Student: How can a nanobody grip a surface that mixes acidic, basic and greasy side chains, when burying a charge without a partner is costly? The target is an archaeal winged helix-turn-helix transcriptional regulator.

Target sequence: MSSFSGLPKFVTSSEVRRKLLGHLAKEAMTPTELASIEKKHISHVSRALAELKAQGLVEPVFAQSREKYYRATHHGLSLYQSVLNSPK

Starting nanobody: QVQLVESGGGSVQAGGSLRLSCAASGSISSIDAMGWFRQAPGKEREGVAALNTRSGTTYYADSVKGRFTVSLDNAKNTVYLQMNSLKPEDTALYYCAASRIYSIRRLRYKDYDYWGQGTQVTVSA

Predicted complex (target, then binder):
Amino acid sequence: MSSFSGLPKFVTSSEVRRKLLGHLAKEAMTPTELASIEKKHISHVSRALAELKAQGLVEPVFAQSREKYYRATHHGLSLYQSVLNSPK
Amino acid sequence: QVQLVESGGGSVQAGGSLRLSCAASGSISSIDAMGWFRQAPGKEREGVAALNTRSGTTYYADSVKGRFTVSLDNAKNTVYLQMNSLKPEDTALYYCAASRIYSIRRLRYKDYDYWGQGTQVTVSA
């Protein structure tokens, strides 16, 4: 039930975290796909995914092919929609 | 285990409309994507529309954009395909499909785990 008043800033203060969460709110992606789309080294993507996962905003999910995808959690989707709709 | 049952197919003249329904049951909480596919005689199965069941995001094949709308009724666990301005080229067996993931390859049938039996749509000139 607790509210993380710092989570919007946690997302908006990092371009990588914000962009990755934005992608994962729309569709599940592998770290390799995210790295390709964002033109970042896989290590940067993996670190940002770990940070987002630690805050419960994204989660791993396995496809039938056993590829490891990430997707936004319900909380991550709601937070991203909140950030997207905030006046700035 | 997810079961998908389509309904609403039929025959209509060009320019007409039909609404397809796909009722989902079983372990549906694990489903992130639902989509519509079609197969005409002698052709490969092709994706028509997909919907992310968690975010509501939709994606359409170019051939149906502006004419078809996919939607979800969460209370009934039912996905709809509203088909307007139908053309003879839309004649096909239409399938509902579901996947545990809504991936960037939204309309690739190989990514879908569960399939309905199909419902026939026939559009006469």
């Amino acid at each position: 039930m607790s509210s993380f008043s710092g989570l919007p800033k946690f997302v908006t203060s990092s371009e990588v975290r914000r962009k990755l969460l934005g992608h994962l709110a729309k569709e599940a992606m592998t770290p390799t796909e995210l790295a390709s789309i964002e033109k970042k080294h896989i290590s940067h993507v993996s670190r940002a995914l770990a940070e987002l996962k630690a805050q419960g905003l994204v989660e791993p999910v396995f496809a039938q092919s056993r590829e490891k995808y990430y997707r936004a959690t319900h909380h991550g989707l709601s937070l991203y929609q909140s950030v997207l709709n905030s006046p700035k | 285990q997810v079961q998908l049952v389509e309904s609403g197919g039929g025959s209509v003249q060009a320019g007409g409309s039909l609404r397809l329904s796909c009722a989902a049951s079983g372990s549906i909480s694990s489903i992130d994507a639902m989509g519509w596919f079609r197969q005409a005689p002698g052709k490969e199965r092709e994706g028509v529309a997909a919907l992310n069941t968690r975010s509501g995001t939709t994606y359409y094949a170019d051939s149906v954009k502006g004419r078809f709308t996919v939607s979800l009724d969460n209370a009934k666990n039912t996905v709809y395909l509203q088909m307007n301005s139908l053309k003879p080229e839309d004649t096909a067996l239409y399938y509902c499909a579901a996947s545990r993931i809504y991936s960037i390859r939204r309309l690739r049938y190989k990514d879908y785990d569960y399939w309905g039996q199909g419902t026939q749509v026939t559009v006469s000139a």

Tutor: It has to match shape and chemistry together. All structures and outcomes here are computed, not measured. Mutations are always in the binder, and numbering runs sequentially along each chain rather than following an antibody scheme.

Student: Is the mutant with T57E and R106N predicted to improve on the start?

Tutor: No, it is a step backward. These CDR2 and CDR3 mutations make the binder more negative, but neither it nor the start has a reliable placement on the target, so contacts cannot explain why.

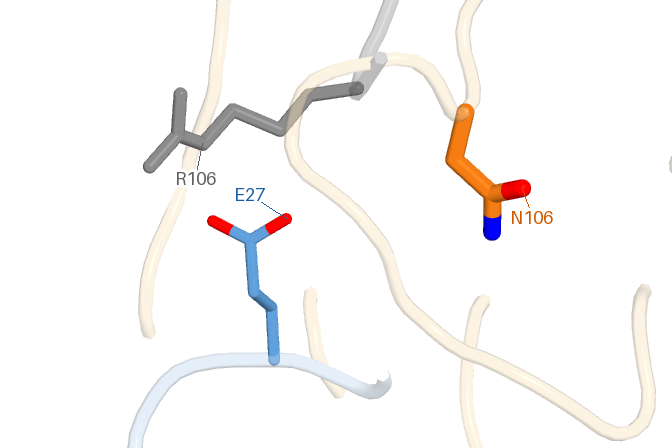
R106N near target E27, with the old side chain gray, the new one orange and the target's residues blue. Dashes in these pictures mark polar contacts in a single prediction; some don't hold up in repeat predictions, and the text doesn't count them.

Student: Do D32Y and Y102N strengthen predicted binding?

Tutor: No, it gets weaker. CDR1 loses an acid and CDR3 an aromatic ring, and the binder's position stays uncertain.

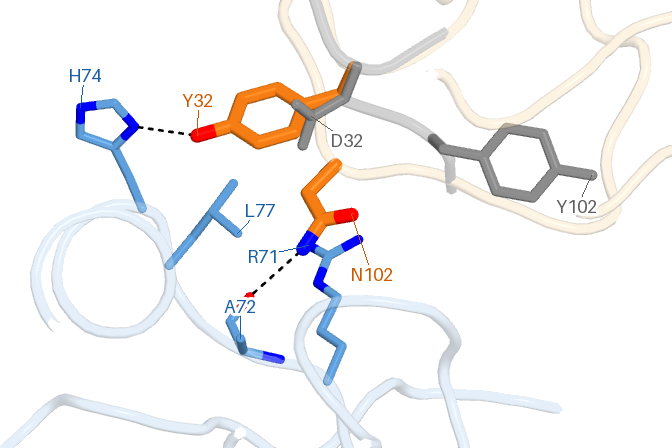
D32Y and Y102N, with the old binder laid onto the new pose, beside target R71, A72, H74 and L77.

Student: Does R100N weaken or strengthen the modelled association?

Tutor: Neither. Replacing this long, positive CDR3 side chain with a short, neutral amide leaves the docking unresolved.

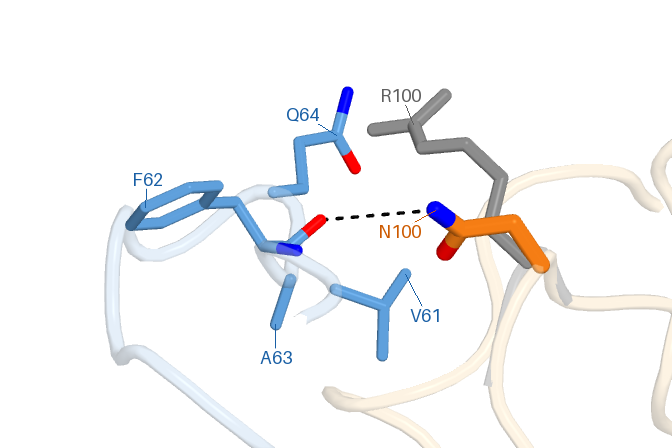
R100N beside target V61, F62, A63 and Q64.

Student: What's I101K likely to do to binding?

Tutor: Likely diminish it. A charge replaces a hydrocarbon in CDR3, though there is no trustworthy interface to interpret.

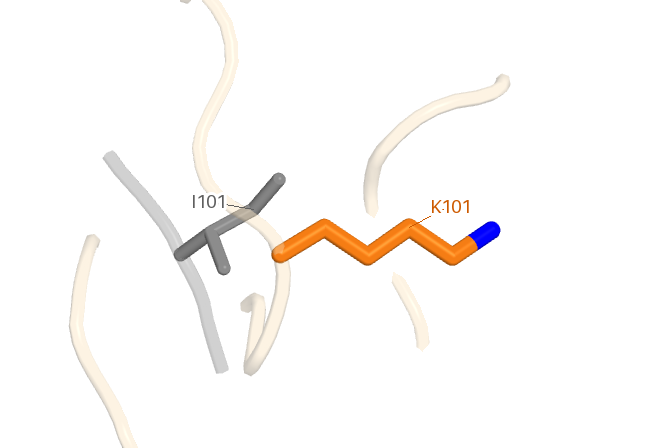
I101K, with the old binder laid onto the new pose and no target residue close enough to draw.

Student: Is S103V predicted to be an improvement?

Tutor: No, a setback. Valine swaps a CDR3 hydroxyl for branched bulk, and the docking is again too uncertain to suggest a cause. We keep the start.

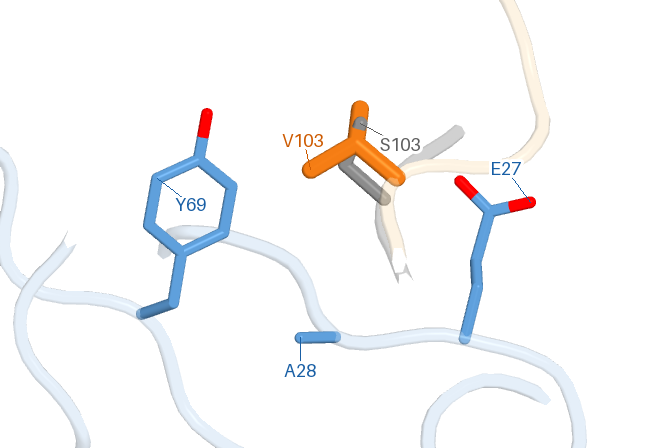
S103V beside target E27, A28 and Y69.

Student: Do T57F and R100N together strengthen predicted binding?

Tutor: Yes, greatly, and this becomes the best design so far. The binder now has a well-defined placement. Its F57 rests against target K26, whose long hydrocarbon stem suits an aromatic ring, and its N100 hydrogen-bonds to the backbone of target F62, in a strand. R100N alone made little difference, so T57F appears to matter, but it may need N100 alongside.

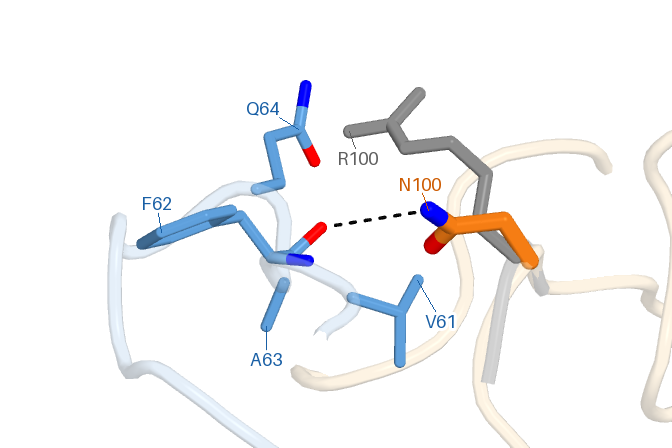
R100N beside target V61, F62, A63 and Q64.

Student: Does D32R weaken or strengthen the modelled association?

Tutor: It weakens it severely. Binder D32 forms a salt bridge with target R71, and with arginine there the defined placement is lost. Presumably an attraction has become a repulsion.

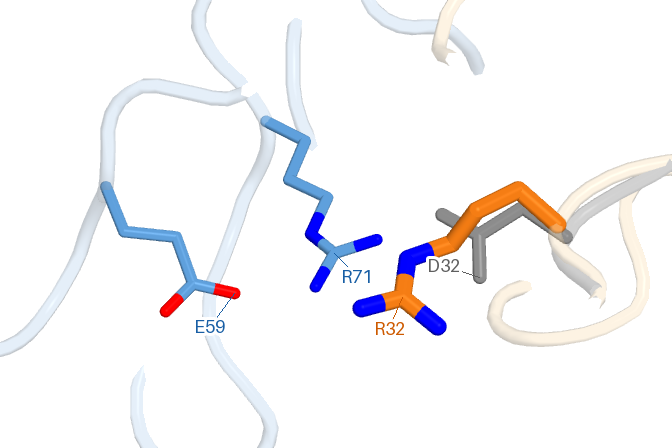
D32R, with the mutant laid onto the earlier design's pose, beside target E59 and R71.

Student: What are F57Y and I104F likely to do?

Tutor: Likely diminish binding a great deal. Binder F57 lies against target K26, and binder I104 against target E27, M29 and E33. With both enlarged, the docking becomes uncertain. Crowding is plausible, but this pair cannot tell us where.

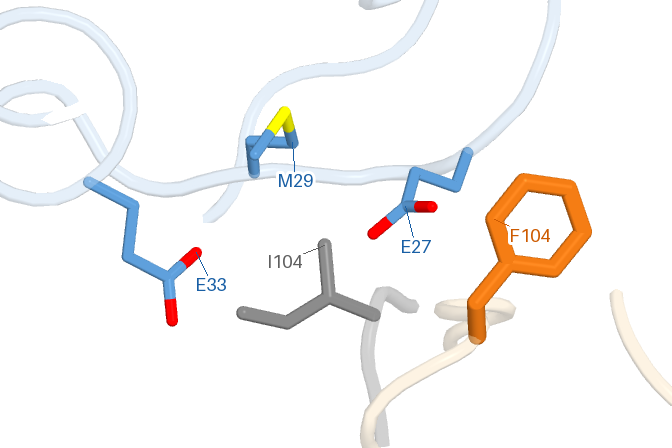
I104F beside target E27, M29 and E33.

Student: Is I101V predicted to beat the best design so far?

Tutor: No, it falls far behind. Binder I101 nestles against target V61, A63 and Y69, a hydrophobic patch. Valine is just one carbon smaller, yet the placement becomes unreliable, suggesting that this patch needs filling closely.

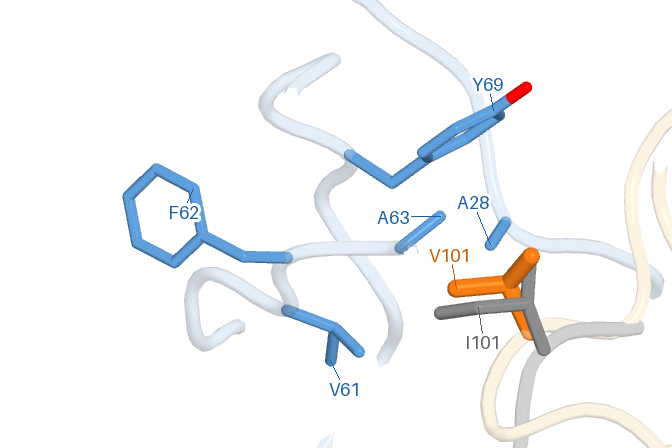
I101V beside target A28, V61, F62, A63 and Y69.

Student: Do I104T and Y112W strengthen predicted binding?

Tutor: Yes, and both carry forward. Binder T104 gives up isoleucine's contacts with target M29 and E33 but hydrogen-bonds to target E27 through both side chain and backbone. A small hydroxyl plausibly suits that acid better than hydrocarbon does. Binder R105 now touches target E33, binder R106 trades its salt bridge with target E27 for contact with target Y69, and binder S55 leaves target L77. Neither residue at binder position 112 touches the target consistently, though an indirect contribution remains possible.

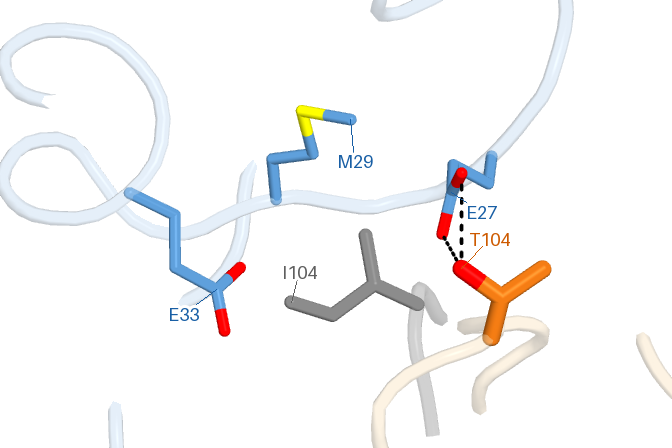
I104T beside target E27, M29 and E33.

Student: Does L107R weaken or strengthen the modelled association?

Tutor: It strengthens it greatly, so R107 joins the best design so far. Neither leucine nor arginine makes lasting contact with the target here, but binder R105 gains a salt bridge to target E27. The effect may be indirect, through CDR3's shape or charge.

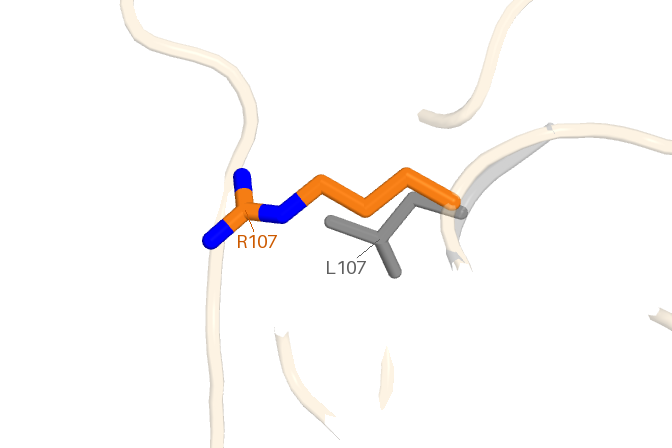
L107R, with no target residue close enough to draw.

Student: What's F57Y likely to do on its own?

Tutor: Likely nothing much, so F57 stays. Tyrosine keeps the ring contact with target K26, and binder R54 picks up contact with target H74. That tolerance hints that I104F caused the earlier pair's loss, although the surrounding design has since changed.

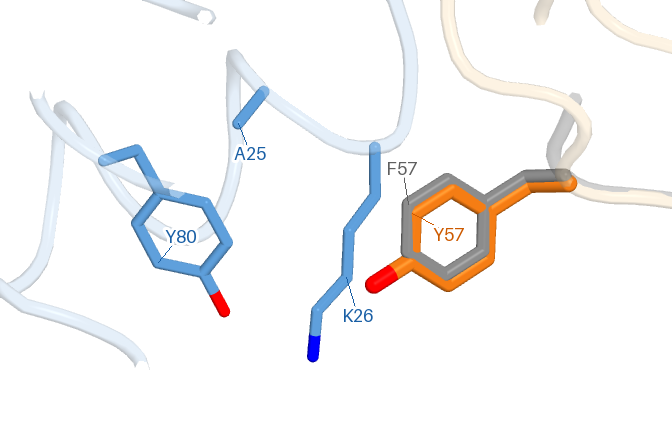
F57Y beside target A25, K26 and Y80.

Student: Are S55G and Y102W predicted to be an improvement?

Tutor: No, a large step backward. Binder S55 only grazes target A25 and K26, and glycine loses even that. Binder W102 keeps tyrosine's contact with target E27 and backbone hydrogen bond to target A28, but exchanges packing against target K26 for a hydrogen bond to its backbone. Binder N52 loses its own bond to that backbone, and binder R105 its salt bridge. Either a bulkier ring or a looser CDR2 could be responsible.

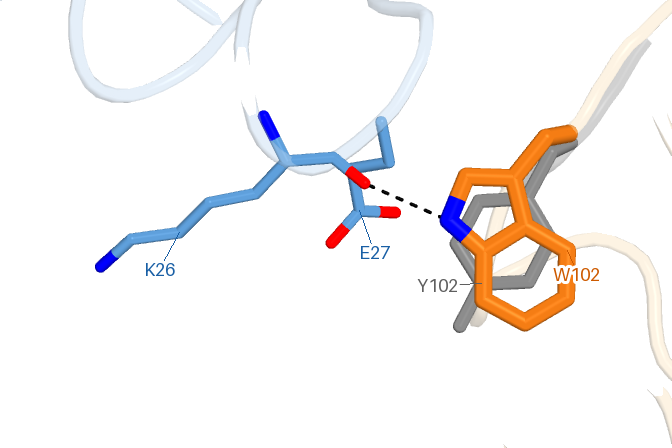
Y102W beside target K26 and E27.

Student: Does S103M strengthen predicted binding?

Tutor: No, it gets much weaker. Serine merely brushes target E27 and A28, while methionine reaches target Y69. Binder S55 also regains target L77. However, binder N100 loses its bond to target F62, and binder R105 and R106 lose contact with target E33 and Y69, respectively. The longer side chain seems to displace its neighbours, costing more than it adds.

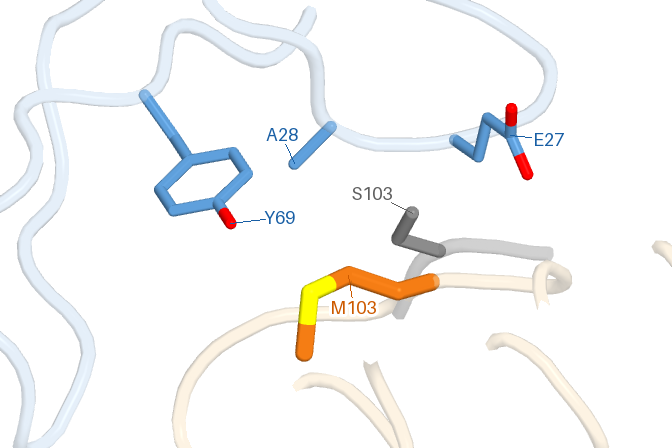
S103M beside target E27, A28 and Y69.

Student: Do Y102R and T104R weaken or strengthen the modelled association?

Tutor: They weaken it sharply, leaving no dependable placement. Arginines might seem suited to target E27, but they replace the ring and hydroxyl that fit against it. Charge alone apparently cannot substitute for that fit, though the two effects cannot be separated.

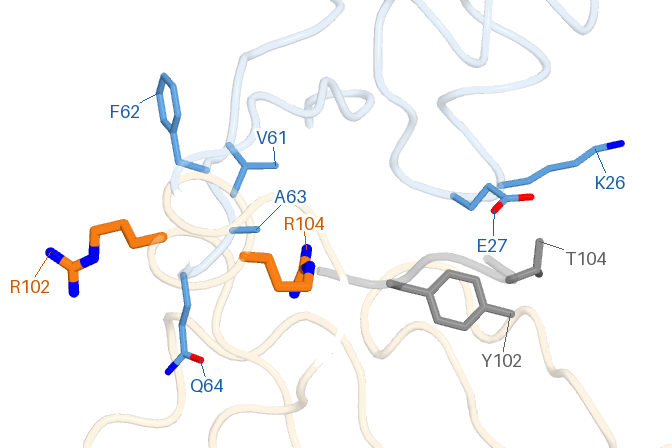
Y102R and T104R, with the mutant laid onto the earlier design's pose, beside target K26, E27 and V61 through Q64.

Student: What are R54N and I101L likely to do?

Tutor: Likely diminish binding considerably. Despite the like charge, binder R54 lies against target R71, as well as L77, and hydrogen-bonds to the backbone of target A72. Asparagine only skims target H74 and L77. Binder L101 keeps the hydrophobic patch and adds target A28, and new contacts elsewhere include a salt bridge from binder R105 to target E33. Losing arginine's reach is the more visible explanation, but leucine may contribute.

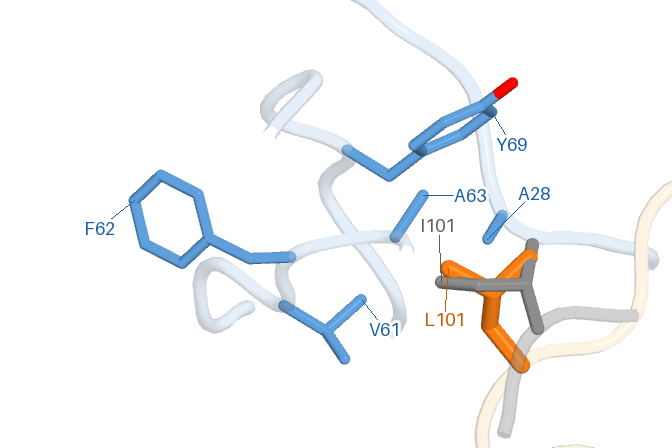
I101L beside target A28, V61, F62, A63 and Y69.

Student: Are R54G and T104A predicted to improve on the best design so far?

Tutor: No, they are far worse. Binder G54 hardly reaches target L77, although binder S55 now contacts it. Binder A104 retains the backbone hydrogen bond to target E27 but loses the side-chain bond and packing. Both mutations remove interactions, so either could account for the decline.

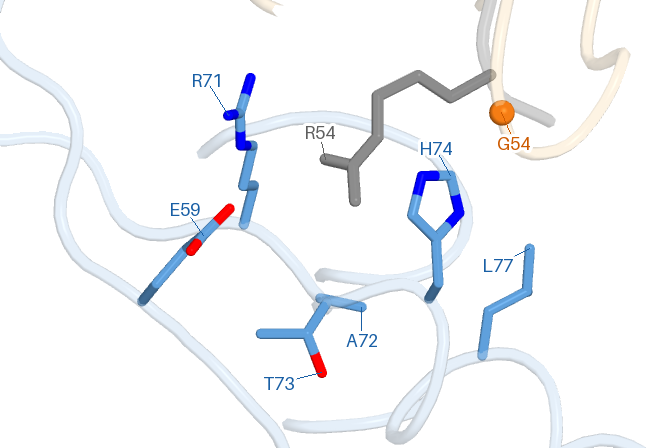
R54G beside target E59, R71, A72, T73, H74 and L77.

Student: Do F57E and Y102F strengthen predicted binding?

Tutor: No, it gets weaker. Binder E57 still touches target K26 but forms no salt bridge despite the opposite charge. Binder F102 keeps its contacts with target E27 and A28 but loses K26, and binder R105's salt bridge disappears. The missing ring at 57 or the missing hydroxyl at 102 may be the cause.

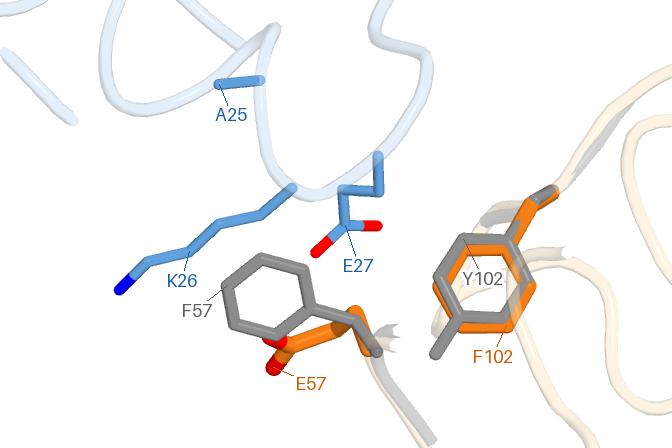
F57E and Y102F beside target A25, K26 and E27.

Student: Which design comes out best overall?

Tutor: The one carrying T57F, R100N, I104T, L107R and Y112W, with a confidently modelled interface and much better predicted binding than the start.

Final sequence: QVQLVESGGGSVQAGGSLRLSCAASGSISSIDAMGWFRQAPGKEREGVAALNTRSGFTYYADSVKGRFTVSLDNAKNTVYLQMNSLKPEDTALYYCAASNIYSTRRRRYKDWDYWGQGTQVTVSA

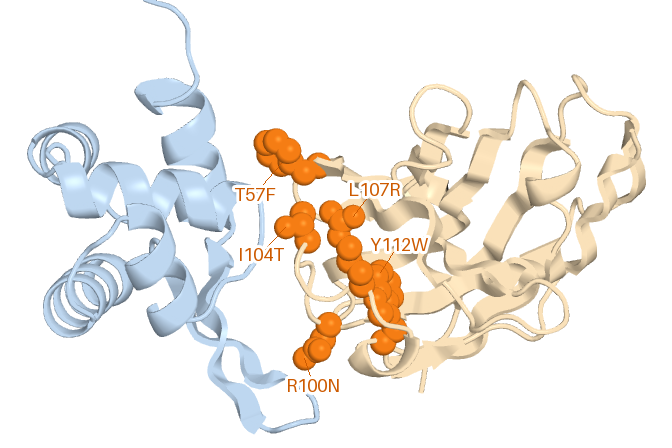
The final complex, with the target pale blue, the binder pale orange and side chains that differ from the start as orange spheres.

Student: So what does this target want from a binder?

Tutor: The predictions favor a closely fitted CDR3. Binder I101 fills the patch of target V61, A63 and Y69, while binder Y102 lies along target K26 and E27 and bonds to A28's backbone. Target E27 takes a hydroxyl from binder T104 and a positive charge from binder R105. Binder N100, R106 and D113 contact target F62, Y69 and Q64, respectively, and binder R107 seems to help indirectly.

In the other loops, they favor an acid at binder 32 facing target R71, an aromatic ring at 57 against target K26, and probably a long arginine at 54 reaching target A72 and L77. Binder N52 adds a bond to target K26's backbone.

They argue against a positive charge at binder 32, shrinking 101 or enlarging 103. Replacing R54 or Y102, or adding bulk at 104, also looks unfavorable, though that evidence comes only from paired mutations.